A phenylalanine on a helix near the C-terminus stands out in this site on MutT, a NUDIX-family 8-oxo-dGTP pyrophosphatase from Aestuariispira. A 66-residue minibinder meets that helix, and nearby strands and loops, mainly through its own first two helices. All structures and binding outcomes here are predicted, not measured.

Target sequence: MALKRQHAVLPYVVVDGEVRVLMLTSRETKRWVIPKGWPKKKMTPYDLGALEAYEEAGLKGQVYNQPVGNYHYVKILKDGSETLCRVDVYPMLVKSQLLKWPEKGQRKLIWMSPARASRLVQEQELGWILKSFRPAELEGLPNGLADRIAQWFRRFLNQLTTVQ

Starting binder: MTKEEALKKAYEYAGKNFEELLKENFEDVEELTEEDKKEQAALGVIQAYNILAKMYEKGEIKDPFK

A model of the two together, with the target as the first chain:
Amino acid sequence: MALKRQHAVLPYVVVDGEVRVLMLTSRETKRWVIPKGWPKKKMTPYDLGALEAYEEAGLKGQVYNQPVGNYHYVKILKDGSETLCRVDVYPMLVKSQLLKWPEKGQRKLIWMSPARASRLVQEQELGWILKSFRPAELEGLPNGLADRIAQWFRRFLNQLTTVQ
Amino acid sequence: MTKEEALKKAYEYAGKNFEELLKENFEDVEELTEEDKKEQAALGVIQAYNILAKMYEKGEIKDPFK
Repeated sequence: MALKRQHAVLPYVVVDGEVRVLMLTSRETKRWVIPKGWPKKKMTPYDLGALEAYEEAGLKGQVYNQPVGNYHYVKILKDGSETLCRVDVYPMLVKSQLLKWPEKGQRKLIWMSPARASRLVQEQELGWILKSFRPAELEGLPNGLADRIAQWFRRFLNQLTTVQ
Repeated sequence: MTKEEALKKAYEYAGKNFEELLKENFEDVEELTEEDKKEQAALGVIQAYNILAKMYEKGEIKDPFK
């Protein structure tokens, strides 16, 4: 079977033992997707994934070179013919988001649980990847400190929302 | 620099980005649940942590994680 290949990243953070993933809307159909792109010469799949995460969502972080899974979808080409695409999915531990990036304002960007994300994506195989996603290590913030920082941010956010 | 001053600096960057994203993604920020706010704040916590870690590595603050 002749397959077209794409590479994607699953952007995530771990705070207080809980995993959150970033989901994006596609620009035209507004479907929930993860950053992905076509292979480029002289670029590893994970370098491509890091580039797509920056361009689409402004993310910086570490992309791991072991994929967490793959999914397939049928792409309709310009001539009306169909091709089967395989998308290899690499986890990306997000460390920051820039203030400006190429596609800023063109997509909604929502952090959510993997379980919620699995119910929103169109591709069933991507849903299984999300539902089963368990980072091997929770190398993140110490729980007590992470909780204190999170409470500080939540108090500030509450002040903004209640005043309006 | 005190821990409180360091937290304010970390917030100025991470909090600004977070506020902009909330306004872009939600029509009525006032109606967000506490769980919604917690989920959307997750990256802000990570960014603040990383900013504080960098300040410590540069010798600008004492260990902020103790």

## Step 1: K37S

Should K37S bind the target less well than the starting design?

Result: Yes, it is predicted to bind worse. K37, on binder helix 2, lies against target L157 and T161 and hydrogen-bonds to N158 and T161. Serine is probably too short to do the same, though the variant cannot be placed reliably. K37 stays.

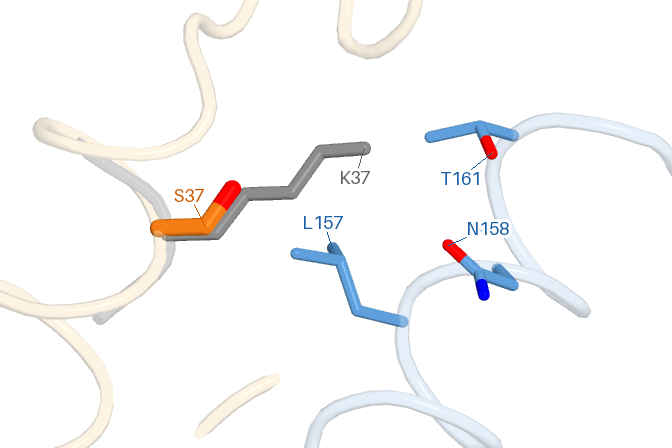
K37S beside target L157, N158 and T161, with the old side chain gray, the new one orange and target residues blue. Throughout, dashed lines are the polar contacts of just the one model drawn; the text counts only contacts that most of the models share.

## Step 2: E39Q

Should E39Q leave binding intact, or change it?

Result: The prediction changes greatly, for the worse. E39, on binder helix 2, touches target M112 and forms salt bridges with R20 and R116. The variant has no dependable bound structure. Glutamine is similar in size but neutral, suggesting that the charge matters.

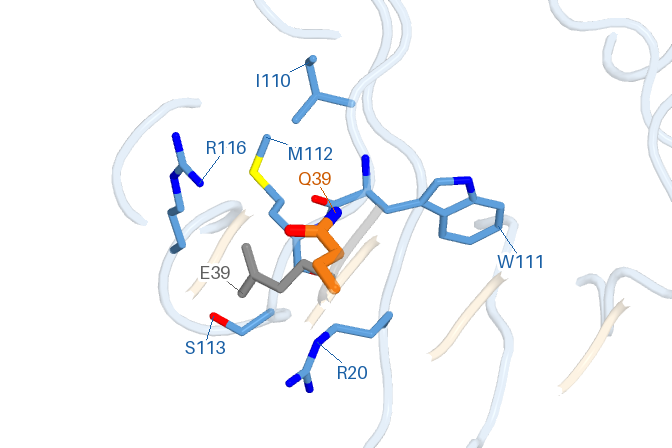
E39Q overlaid on the earlier pose, with target R20, M112 and R116.

## Step 3: N17D

Does N17D count as a gain-of-binding mutation?

Result: Yes, the predicted gain is large, making this the best design so far. N17, on binder helix 1, hydrogen-bonds to target Q97 and rests on L99; aspartate keeps only the L99 contact. Elsewhere, binder E4 gains a salt bridge with target R148 and binder L7 meets target L145 and I149, while binder V29, L43 and I46 lose some packing. The benefit may come from helix 1 settling differently, since the local contacts do not explain it.

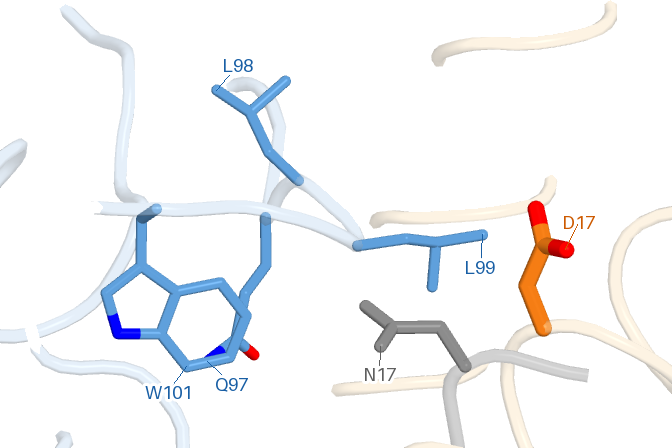
N17D with target Q97, L99 and W101.

## Step 4: E35D

Does E35D disrupt association with the target?

Result: Yes, predicted association is weaker. E35, on binder helix 2, only grazes target S113 and R116, and the shorter aspartate makes no lasting contact. Reach toward the arginine may matter, but such faint contacts are thin evidence.

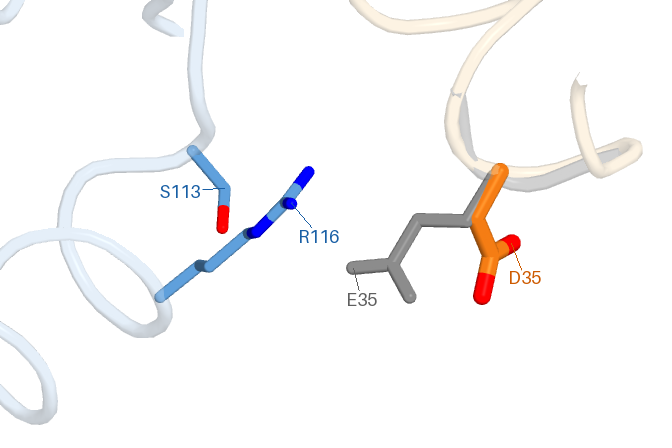
E35D with target S113 and R116.

## Step 5: D17E

Is D17E a gain, a loss or a wash?

Result: A predicted wash, so D17 stays. Both acids rest on target L99, and a new contact between binder V45 and target A146 brings no evident advantage. The position seems to accept either length of acidic side chain.

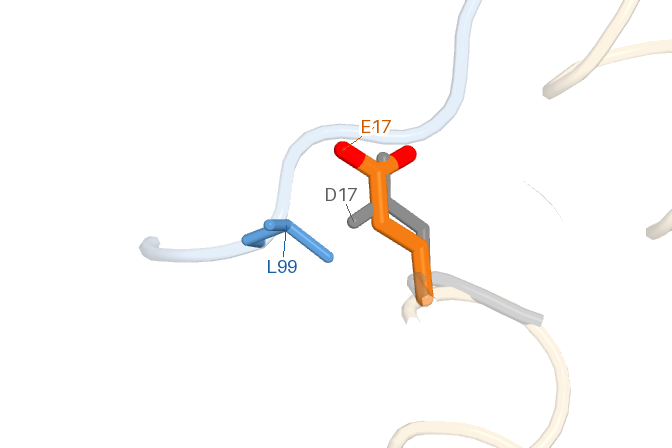
D17E with target L99.

## Step 6: E39A

How does E39A rate as a change to binding?

Result: Most likely harmful, as predicted binding falls. Alanine still touches target M112 but gives up the R20 contact, the hydrogen bond to the S113 backbone and the R116 salt bridge. Binder K38 gains a salt bridge with target E18, but also approaches the like charge of target R20. As with glutamine, losing the acid is the probable cost.

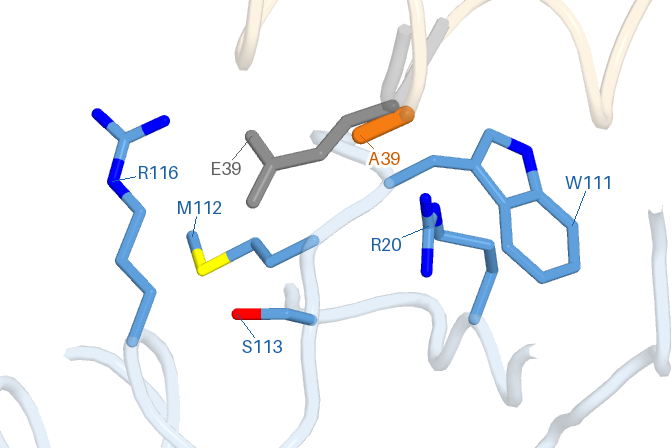
E39A with target R20, M112, S113 and R116.

## Step 7: F65Q

Should F65Q bind less well than the best design so far?

Result: No, it is expected to bind about equally. In the current model, binder loop residue F65 has no consistent partner. Glutamine meets target P142, and binder E24 gains a backbone hydrogen bond with target K108, without net benefit. F65 stays.

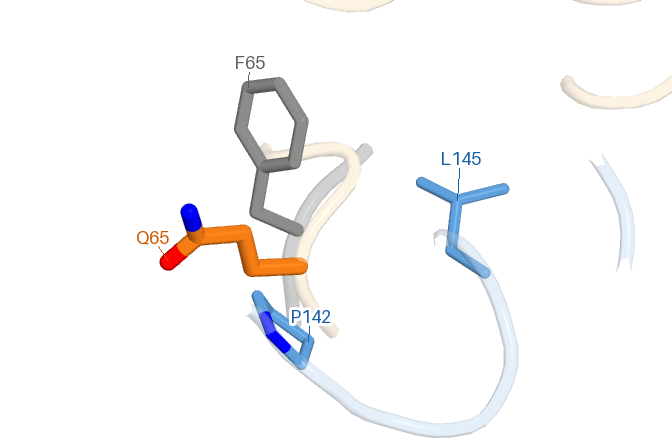
F65Q with target P142 and L145.

## Step 8: E30Y

Should E30Y preserve binding, or alter it?

Result: Predicted binding is preserved. E30, in a binder loop, brushes target L160, T161 and V163, while tyrosine settles against L160. The added packing apparently counts for little, and E30 stays.

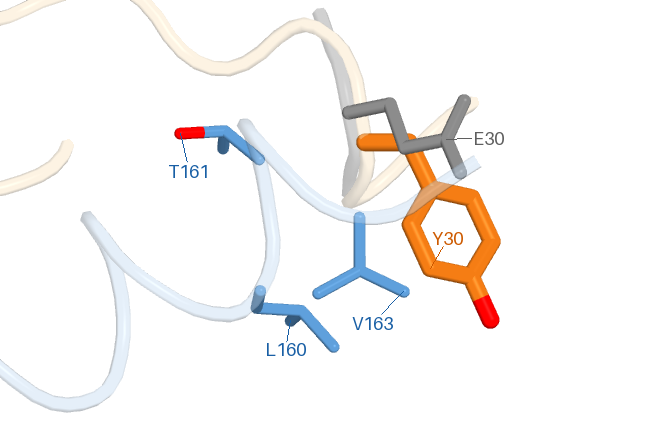
E30Y with target L160, T161 and V163.

## Step 9: A14L

Is A14L a gain-of-binding mutation?

Result: No, the predicted loss is large. A14, on binder helix 1, lightly touches target F153, and the leucine variant finds no convincing fit. A light contact need not mean spare room: the larger side chain probably crowds the ring.

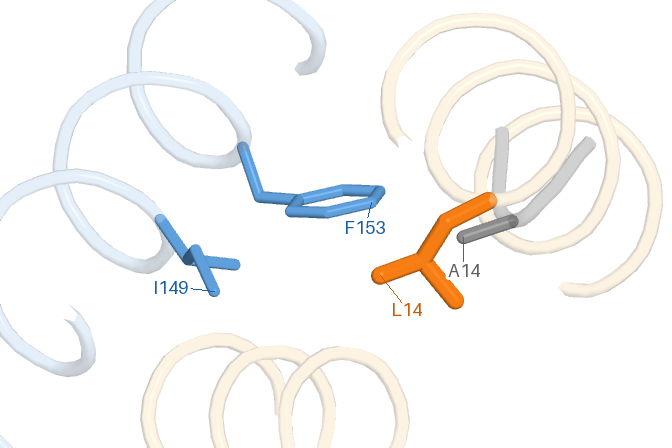
A14L overlaid on the earlier pose, with target I149 and F153.

## Step 10: F18L

Does F18L disrupt association with the target?

Result: No, predicted association improves, and N17D/F18L becomes the best design so far. On binder helix 1, leucine contacts target F153, F156 and L157, just as phenylalanine does. Binder Y11 now reaches target F153 and binder Q47 lies against target Q97, while binder A41 leaves target A150. A smaller hydrophobic side chain may let its neighbours seat more closely.

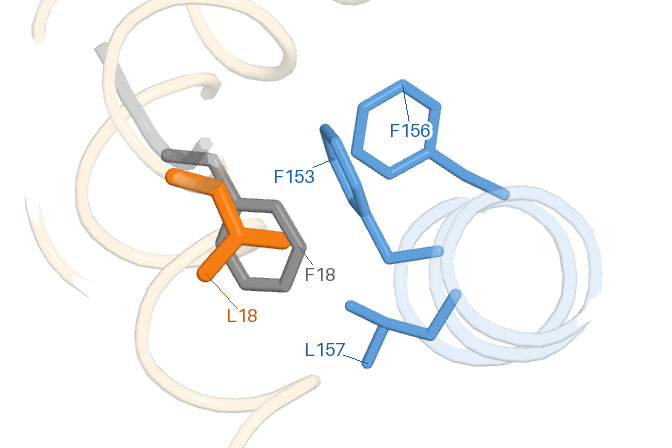
F18L with target F153, F156 and L157.

## Step 11: G44M

Is G44M a gain, a loss or a wash?

Result: A large predicted loss. G44, on binder helix 2, skims target I149 and F153. With methionine, no reliable complex emerges. Although the surface is hydrophobic, there seems to be no space for a long side chain.

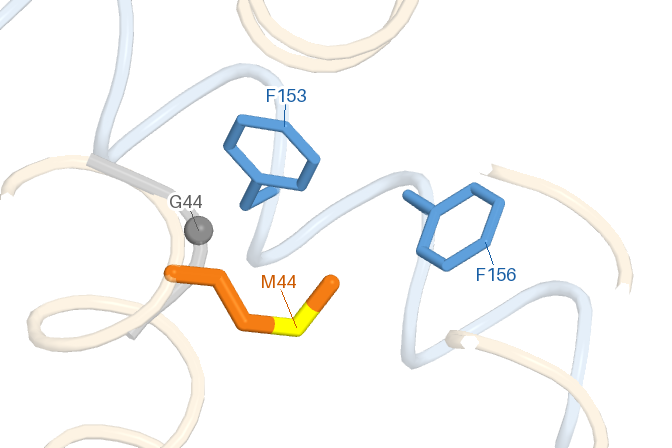
G44M overlaid on the earlier pose, with target F153 and F156.

## Step 12: N50Q

How does N50Q rate as a change to binding?

Result: Most likely very harmful, by prediction. On binder helix 2, glutamine keeps asparagine's contact with target S96 and adds a hydrogen bond to the Q97 backbone. However, binder E4, L7 and Y11 lose their respective contacts with target R148, I149 and F153. The longer side chain may shift the binder at the expense of helix 1.

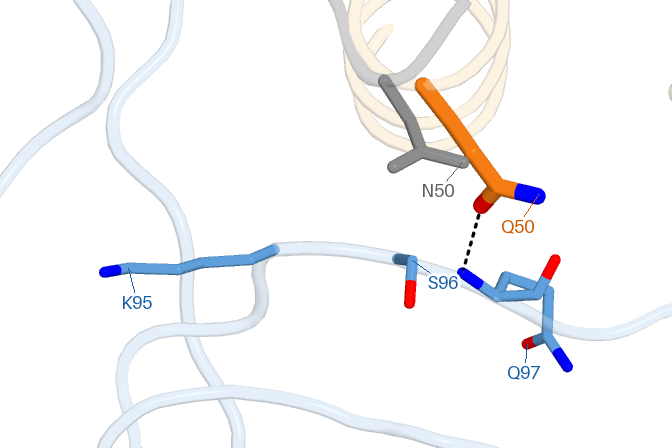
N50Q with target K95, S96 and Q97.

## Step 13: L52G

Should L52G bind less well than the best design so far?

Result: Yes, it is predicted to bind far worse. L52 has only marginal contact with target L145, which hardly explains the loss, and the variant's placement is uncertain. Glycine may destabilize binder helix 2 or remove packing within the binder.

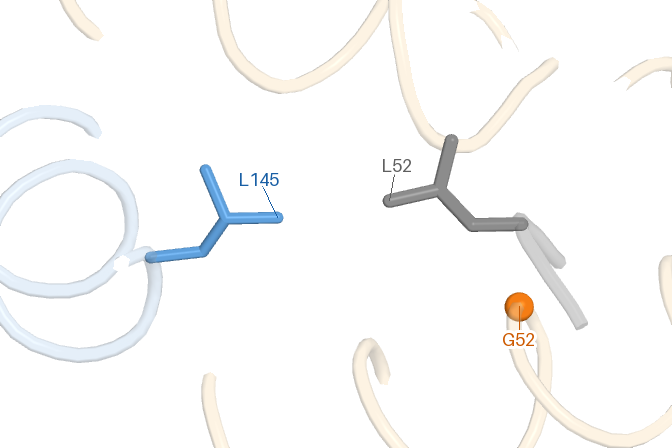
L52G overlaid on the earlier pose, with target L145.

## Step 14: L32V

Should L32V leave binding intact, or change it?

Result: Computed binding changes sharply for the worse. Binder loop residue L32 just reaches target L157 and T161, and the valine variant has no trustworthy docking. Those contacts explain little; perhaps the shorter, beta-branched side chain reshapes the loop.

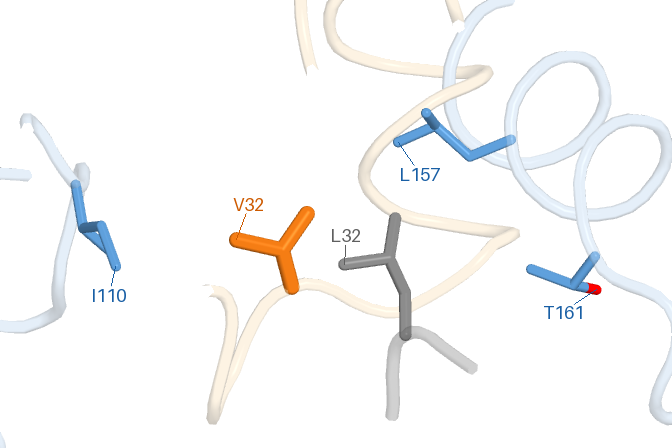
L32V overlaid on the earlier pose, with target I110, L157 and T161.

## Step 15: G44V

Does G44V count as a gain-of-binding mutation?

Result: No, predicted binding drops steeply. Where the binder's glycine passes close to target I149 and F153, valine adds bulk right beside the backbone. No clear binding mode results, again suggesting crowding.

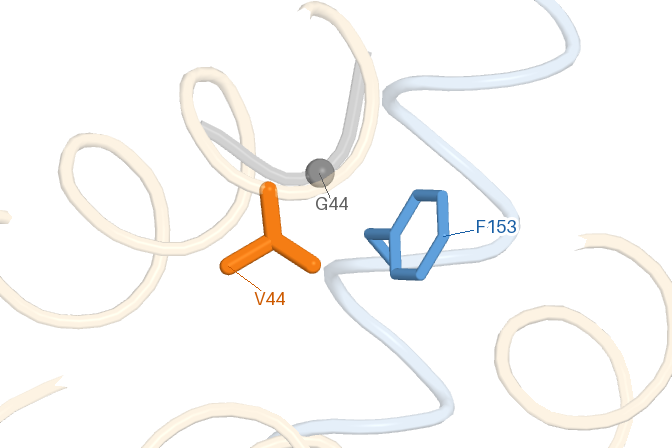
G44V overlaid on the earlier pose, with target F153.

## Step 16: G44Q

Does G44Q disrupt association with the target?

Result: Yes, the predicted disruption is severe. Polar glutamine near target I149 and F153 leaves the complex as uncertain as methionine and valine do. Size, more than polarity, is the likely problem, and binder G44 stays.

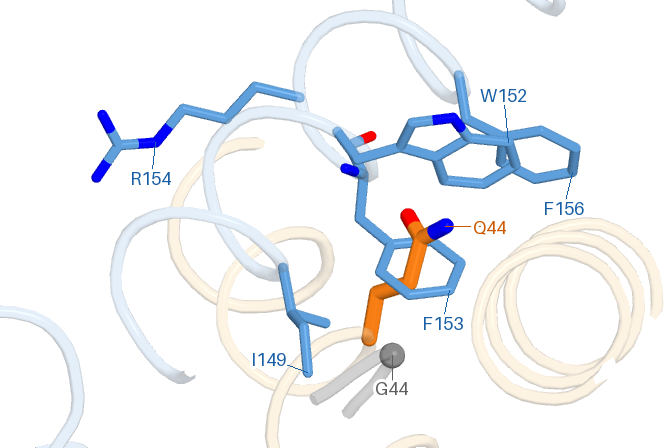
G44Q overlaid on the earlier pose, with target I149, W152, F153 and F156.

## Step 17: E30D

Is E30D a gain, a loss or a wash?

Result: A wash, as modelled. In the best design so far, binder E30 shares a backbone-to-backbone hydrogen bond with target T162, whereas aspartate only brushes L160, T161 and T162. Together with E30Y, this suggests a tolerant position. E30 stays.

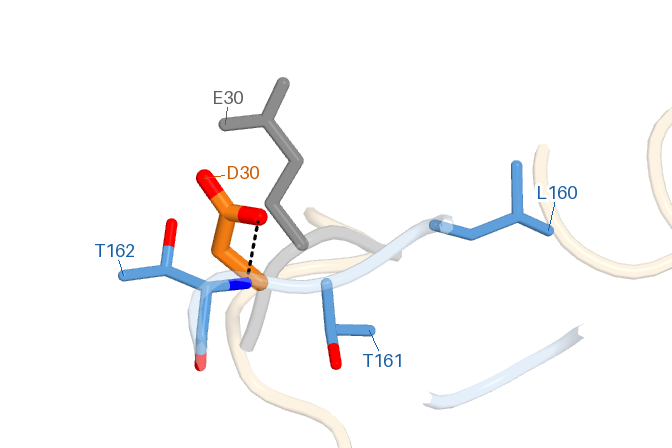
E30D with target L160, T161 and T162.

## Step 18: G15Y

How does G15Y rate as a change to binding?

Result: Most likely harmful, with a large predicted loss. G15, on binder helix 1, grazes target F153 and F156, and the tyrosine variant cannot be positioned with confidence. Its ring probably keeps the helices from approaching closely.

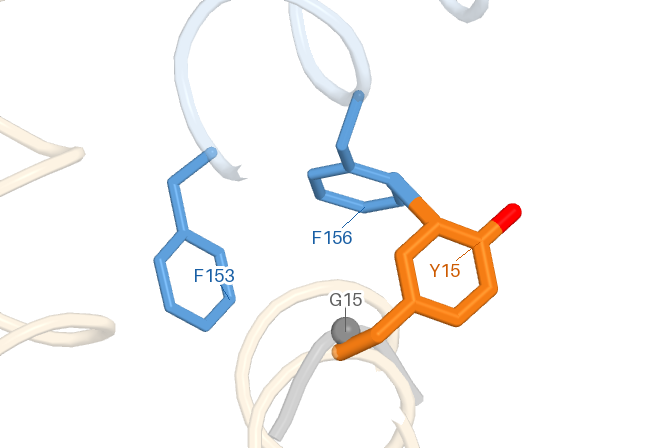
G15Y overlaid on the earlier pose, with target F153 and F156.

## What the target wants

The best design overall is N17D/F18L, predicted to bind far better than the start, with a confidently modelled interface.

Final binder: MTKEEALKKAYEYAGKDLEELLKENFEDVEELTEEDKKEQAALGVIQAYNILAKMYEKGEIKDPFK

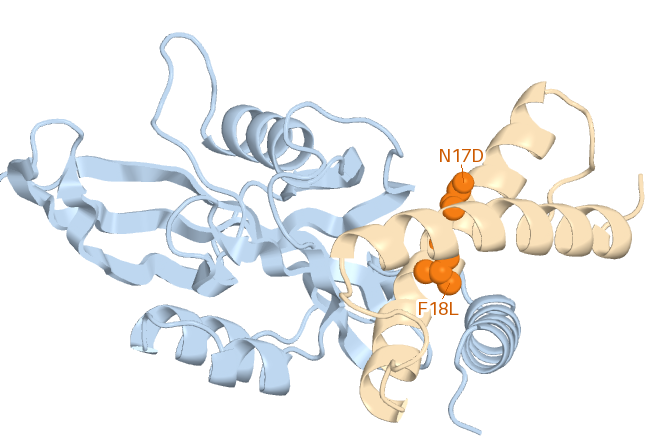
The final complex, with the target pale blue, the binder pale orange and the N17D/F18L side chains as orange spheres.

The predictions favor a close hydrophobic fit against the target helix bearing I149, F153, F156 and L157. Binder L7, Y11, L18, V45 and Y49 supply it, with leucine preferred over phenylalanine at 18. Binder A14, G15 and G44 are best left small, as every enlargement tried there brings a large predicted loss.

Around that patch, they favor an acid at binder position 17, glutamate at 39 facing target R20 and R116, and lysine at 37 reaching target N158 and T161. Binder N25, Q40 and Q47 also hydrogen-bond to the target backbone, though no mutation tests them.

The predictions argue against lengthening binder N50 or shortening L32, E35 or L52, even though those last three scarcely meet the target. Binder positions 30 and 65 accept the mutations tried, with no expected gain.